User: My target is the molybdopterin synthase catalytic subunit from Planctomycetota: MSAAFSPVLLHEGPLPNDGPAFATGCGAVLTFEGVVRPSEPDGEAVRPLAALRYEAYEPMTTRELDRLRAACAAEFGATLAVEHSVGVVPVGACSFRLRVATPHRAAALACCGAFVDRMKRDVPLWKVPVWA

My starting nanobody is: QVQLQESGGGLVQPGSSLRLSCAASGFTGTILSEHWVRQAPGKGPEWVSSINLKDGSTNYATSVKGRFSISRDNPSKTLYLQMNSLRPEDSAVYYCAATVEYEYDGDDYVLDYRGQGTQVTVSS

A model of the two together, with the target as the first chain:
């Protein structure tokens, strides 16, 4: 018996290694993970991080993530599952997981790129550096 | 040093207008969009409005649409929020924010910056 599928999940802190079940019957399944980098820009220089703090603006954050998921699903003929952290995520930990299922790999790759680019621009889920 | 500095808040009566300003300085990356967010005591933060700097498009929360207007003077890098027909429920600290893209050593970075805020109080 498969676990209940939730297409958008927010987690406090780092994402767990396992996400919800994602069974699709598709020929291509792509997983993309965003991991907190050891440094981020601060003006003219790059500074070491201890963590990123992710700030959500609910209910808008979840609604906009789901709108983007649905739009990409329709555009690329894809099934998507989106997980994102809120709160503090230390360097090296996973803060974002996107899974994309399509019949063939080209659509999955295109969908992943489009989703990530649009999420960064359009979804109110802000990251605030916690400097080392 | 990257800075966002809000100003223009105050204590006003219901139905009044205020214009908030936000001066941006020290950014070496490309500002993709700018935003106003507010937070009332005991509540979570609320997105108010955004402006996309690529195409100039604007968006508003339902609670302020038709009453608030976001604009930007690009030469001075100053963001504005014109607030008309103010209500007691608009009372909050108002923050400006910027979503900025950097390219460093072949990598792309996107960071969000938020100012220290300016207090708006609407009270009879």
């Amino acid at each position: 018996m498969s676990a209940a599928f939730s297409p958008v999940l927010l987690h406090e802190g780092p994402l767990p290694n396992d996400g919800p079940a994602f069974a699709t019957g598709c020929g291509a399944v792509l997983t993309f993970e965003g991991v907190v980098r050891p440094s981020e820009p601060d003006g003219e220089a790059v500074r070491p991080l201890a963590a990123l703090r992710y700030e959500a603006y609910e209910p808008m954050t979840t609604r906009e993530l789901d709108r983007l998921r649905a739009a990409c699903a329709a555009e690329f003929g894809a099934t998507l599952a989106v997980e994102h952290s809120v709160g503090v995520v230390p360097v090296g930990a996973c803060s974002f997981r996107l899974r994309v299922a399509t019949p063939h790999r080209a659509a999955a790759l295109a969908c992943c790129g489009a989703f990530v680019d649009r999420m960064k621009r359009d979804v109110p889920l802000w990251k605030v550096p916690v400097w080392a | 040093q990257v800075q966002l500095q809000e100003s223009g808040g105050g204590l006003v009566q219901p139905g009044s207008s205020l214009r908030l300003s936000c001066a941006a300085s020290g950014f070496t990356g490309t500002i993709l969009s700018e935003h106003w967010v507010r937070q009332a005591p005991g509540k979570g933060p609320e997105w108010v409005s955004s402006i996309n700097l690529k195409d100039g498009s604007t968006n508003y929360a339902t609670s302020v649409k038709g009453r608030f207007s976001i604009s930007r003077d690009n030469p001075s890098k100053t963001l504005y929020l014109q607030m008309n027909s103010l209500r007691p429920e608009d009372s909050a600290v108002y923050y400006c924010a910027a979503t900025v893209e950097y390219e460093y050593d072949g990598d792309d970075y996107v960071l969000d910056y938020r100012g220290q805020g300016t207090q708006v109080t609407v009270s009879s």

Where do they meet?

Expert: The modelled site includes the target's aromatic Y57 and W126, a stretch from R37 to V46, and basic K120, R121 and K127. Numbering is sequential along each chain, with no antibody scheme. All structures and outcomes here are computed, not measured.

User: The first mutant has D105->G and L111->P. D105 has no steady contact, and L111 rests on target P41. Would dropping it mean missing a better binder?

Expert: No, drop it; predicted binding declines. No reliable pose emerges, though glycine and proline together may disturb CDR3's shape.

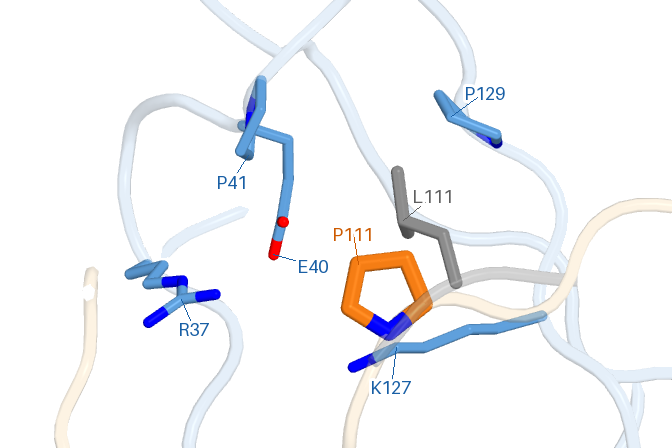
L111->P near target P41 and P129, with the old side chain gray, the new one orange and target residues blue. These views use one predicted model apiece and draw its polar contacts as dashes; the text follows the consensus of the predictions, so the two can differ.

User: Binder L32 lies against target R121, while V110 touches target K120 and makes a backbone hydrogen bond to K127. Do L32->G and V110->L weaken binding?

Expert: Yes, they are predicted to. The pose is uncertain, but glycine plausibly loses the packing against target R121.

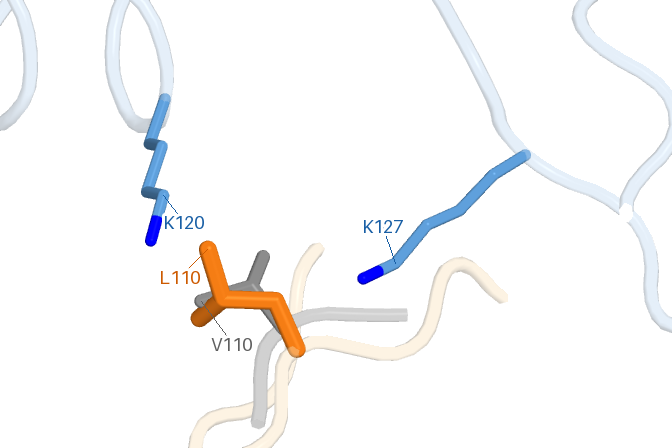
V110->L beside target K120 and K127.

User: Binder Y104 contacts target V46, and Y109 covers target R37, E40 and P41. Is the Y104->Q, Y109->L mutant better?

Expert: No, they're on par in the predictions, so the start remains the working design. Q104 grazes target P41, L109 keeps only that proline, and binder H35 loses target W126. Both tyrosines seem replaceable in this setting.

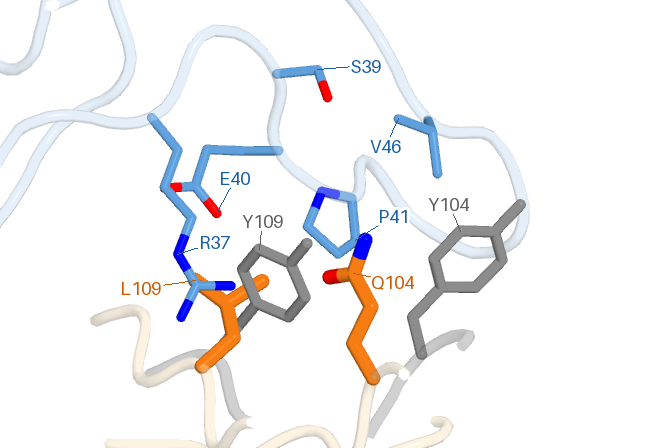
Y104->Q and Y109->L near target R37, P41 and V46.

User: Is Y102->N with L111->I predicted to strengthen or weaken binding? Y102 skims target G43, and L111 meets target P41.

Expert: Neither; predicted binding stays about the same, and the pair is not kept. Without a dependable pose, contacts cannot say why.

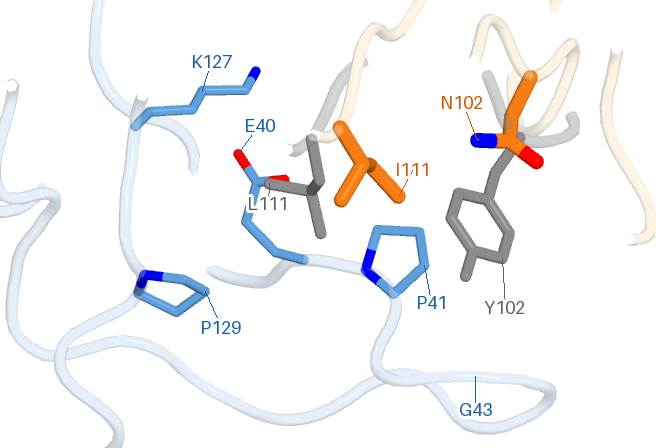
Y102->N and L111->I near target P41 and G43.

User: I'm tempted to drop L111->S with D112->H. L111 sits on target P41, while D112 touches target W126 and hydrogen-bonds to K127's backbone. Would I miss a better binder?

Expert: Yes, keep it; it is predicted to bind better and becomes the working design. S111 has no steady contact, H112 both packs against and hydrogen-bonds to target W126, and binder E101 gains a salt bridge to target R121. Histidine's ring may suit tryptophan better than a carboxylate does, but neither edit is tested alone.

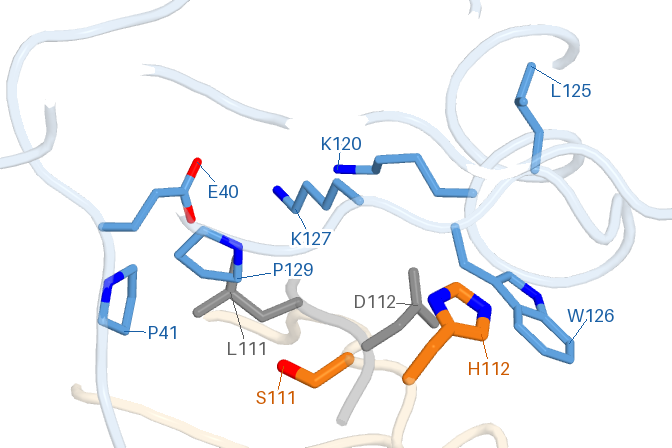
L111->S and D112->H near target P41, W126 and K127.

User: Binder T99 brushes target R121 and W126, and H112 bonds to that tryptophan. Do T99->Y and H112->D weaken binding?

Expert: Yes, predicted binding falls sharply, with no trustworthy pose. Tyrosine may crowd target W126, losing histidine may hurt, or both.

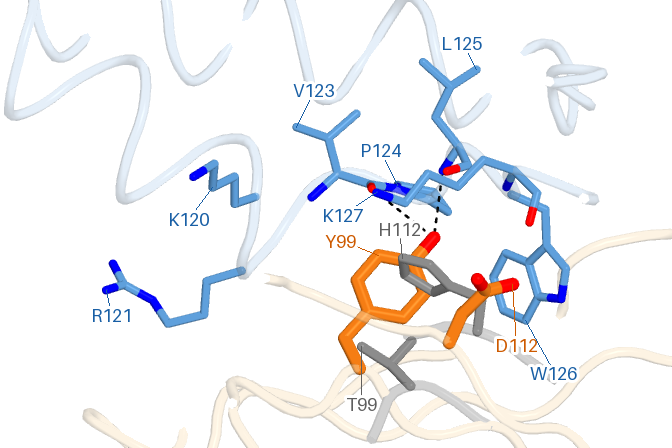
T99->Y and H112->D around target R121 and W126.

User: Binder N59 has no stable contact, and A97 touches target W126. Does N59->E with A97->S beat the working design?

Expert: No, it's a poorer binder in the model. E59 forms salt bridges with target R63 and R67 but approaches acidic E64, while S97 still meets target W126. Repulsion, or a hydroxyl against the ring, may outweigh the bridges.

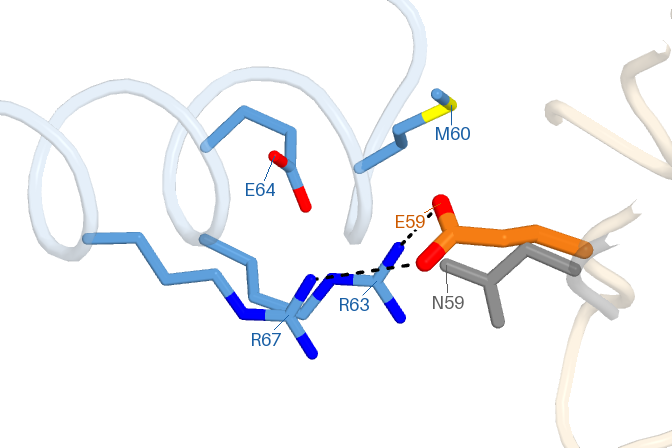
N59->E among target R63, E64 and R67.

User: Binder Y104 now lacks a steady contact, and V110 lies against target K120 and R121. Do Y104->I and V110->T strengthen or weaken binding?

Expert: They are predicted to strengthen it greatly, and both join the working design. I104 nestles against target P41 and V46, and T110 makes a backbone hydrogen bond to target K127. Binder N52 gains target R121 and D122, while binder E101 and R114 lose their salt bridges. Isoleucine plausibly suits that nonpolar patch, though the credit belongs to the pair.

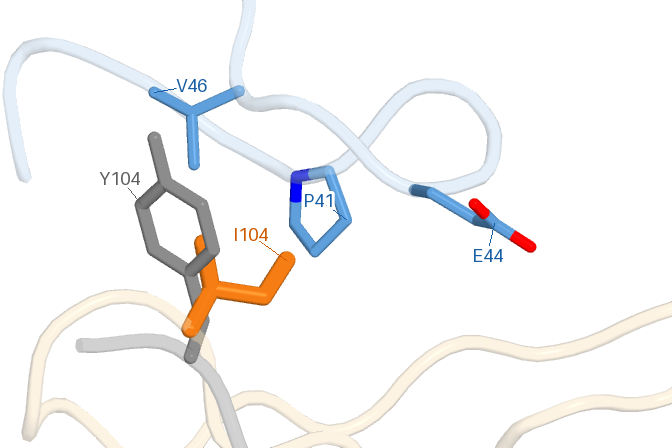
Y104->I near target P41, E44 and V46, with the old binder laid onto the new pose.

User: Can I drop L32->V with Y109->M without missing a better binder? L32 has packing and a backbone hydrogen bond with target R121, and Y109 spans target R37, E40, P41 and V46.

Expert: Yes, drop it; expected binding is far weaker. V32 keeps the packing but loses the bond, M109 loses target V46, and binder D108 loses its backbone bond to target R37. Both loops may sit less snugly.

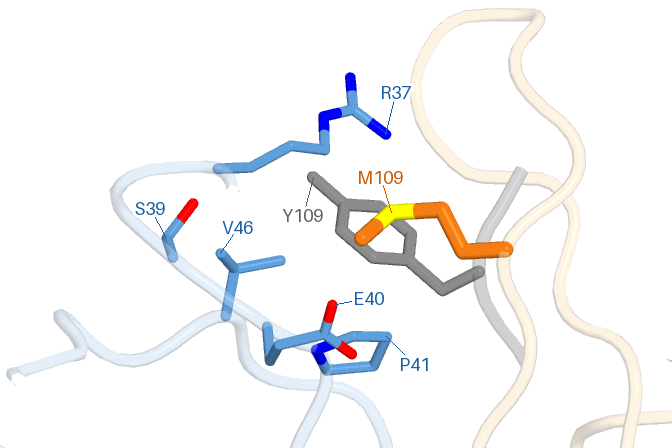
Y109->M beside target R37, E40, P41 and V46.

User: Binder T28 leans on target E44, and S111 grazes target P41. Do T28->Q and S111->M weaken binding?

Expert: Yes, severely, according to the prediction. M111 gains packing against target P41 and P129, but Q28 hardly reaches target E44 and binder K54 loses its packing against target R121. These contacts don't readily explain so large a fall.

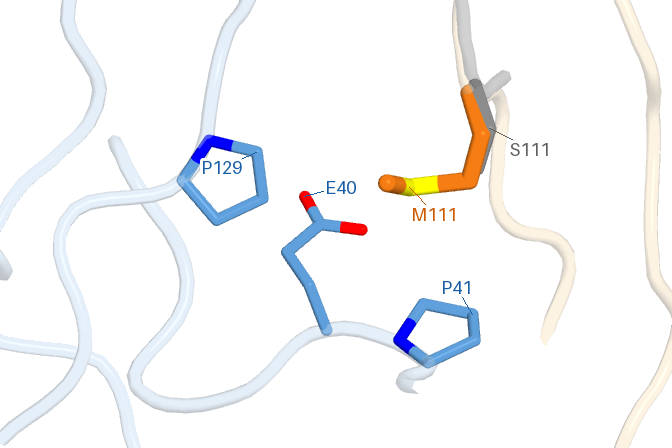
S111->M near target E40, P41 and P129.

User: Is the D108->K, Y109->E mutant better? D108 makes a backbone hydrogen bond to target R37, and Y109 covers target R37, E40, P41 and V46.

Expert: No, it is predicted to be much poorer. K108 loses that bond and only skims target K120. E109 forms a salt bridge with target R37, but loses V46 and sits near E40. Like charges and the missing ring probably cost more than the bridge returns.

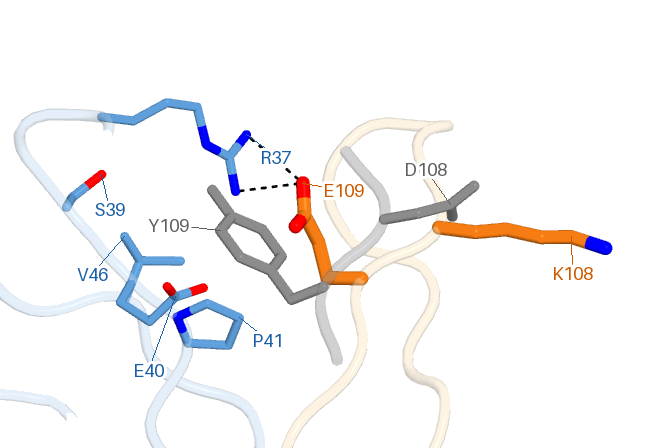
D108->K and Y109->E near target R37, E40 and P41.

User: Binder A97 meets target W126, and T99 lightly touches target K120 and W126. Which way do A97->L and T99->M move binding?

Expert: They are predicted to weaken it greatly. L97 reaches target Y57 as well as W126, and M99 makes only glancing contacts. Binder V37 loses target W126, and binder N52 and K54 stop packing against target R121, suggesting that extra bulk displaces other contacts.

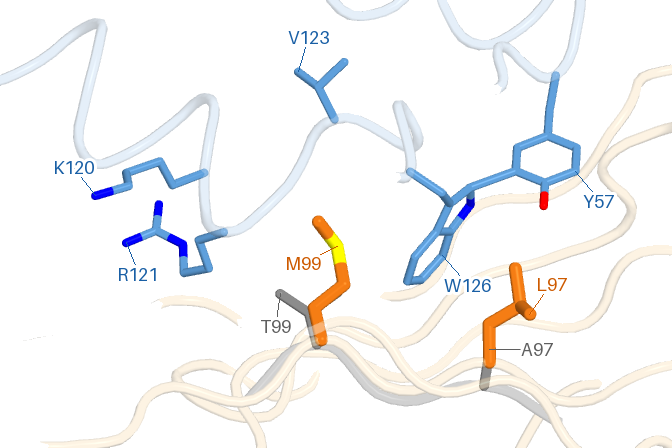
A97->L and T99->M near target Y57, R121 and W126.

User: I'm tempted to drop Y102->E with D108->E. Y102 brushes target G43, and D108 has its backbone bond to target R37. Would I miss a better binder?

Expert: Yes, keep it; predicted binding improves, making this the working design. E102 grazes target P41 and G43, E108 retains the bond, and binder T28 loses target E44. The contacts leave the gain unexplained.

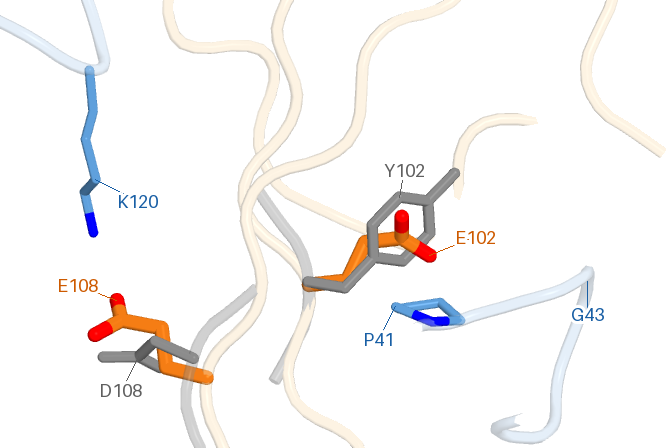
Y102->E and D108->E near target P41, G43 and K120.

User: Binder S33 touches target R121 and hydrogen-bonds to its backbone, while T99 skims target K120 and W126. Do S33->Y and T99->S weaken binding?

Expert: Yes, the computed loss is large. Y33 bonds to target D122 instead, S99 only brushes target W126, and binder N52 loses both R121 and D122 on the target. Tyrosine may be too big here.

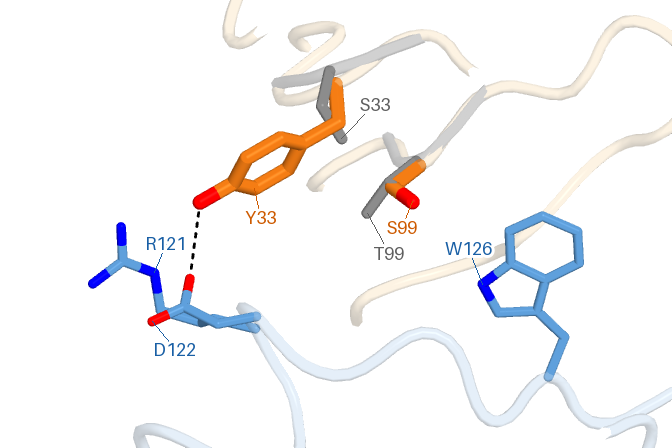
S33->Y and T99->S near target R121, D122 and W126, with the old binder laid onto the new pose.

User: Is T99->S with Y109->R better than the working design? T99 grazes target K120 and W126, and Y109 lies across target R37, E40, P41 and V46.

Expert: No, it is predicted to be far poorer. There is no reliable pose, so repulsion between binder R109 and target R37 is only a possibility.

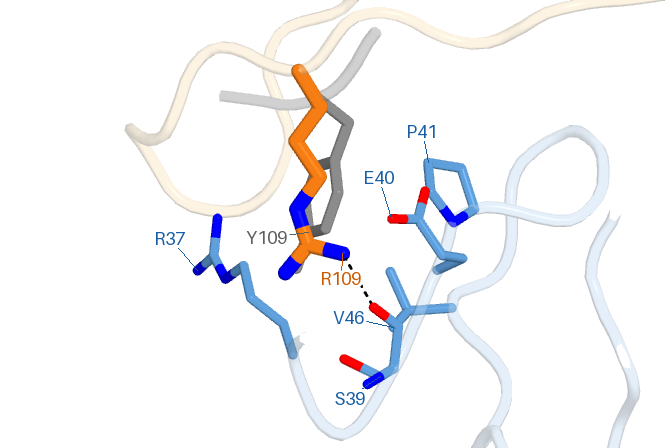
Y109->R beside target R37, E40, P41 and V46.

User: Which design is best overall?

Expert: It carries Y102->E, Y104->I, D108->E, V110->T, L111->S and D112->H: QVQLQESGGGLVQPGSSLRLSCAASGFTGTILSEHWVRQAPGKGPEWVSSINLKDGSTNYATSVKGRFSISRDNPSKTLYLQMNSLRPEDSAVYYCAATVEEEIDGDEYTSHYRGQGTQVTVSS

Its interface is confidently modelled, and its predicted binding is far better than the start's.

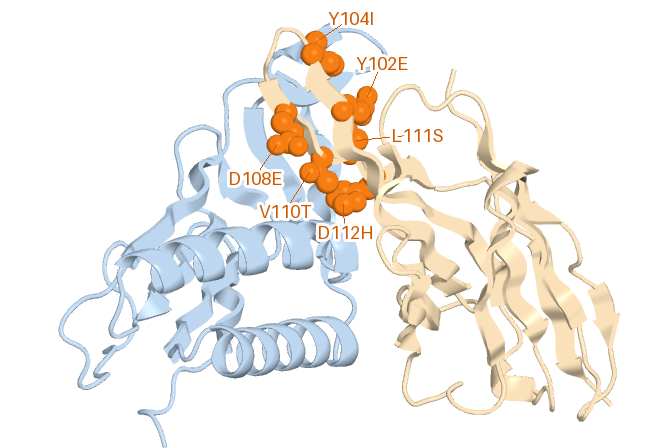
The final complex, with the target pale blue, the binder pale orange and side chains changed from the start as orange spheres.

User: What does this target want from a binder?

Expert: The predictions favor nonpolar and ring-shaped side chains around target Y57 and W126, supplied by binder H35, V37, P45, W47, A97 and H112. They favor aliphatic I104 and aromatic Y109 over target P41 and V46. Binder L32 and the small, polar S33 and N52 hold target R121, while binder E108 and T110 make backbone hydrogen bonds to target R37 and K127.

They disfavor mutants that add bulk at binder positions 33, 97 or 99, shorten L32 or T99, or put a charge at 109, and new salt bridges do not guarantee a gain. Every mutant has two edits, so these single-position preferences remain inferences.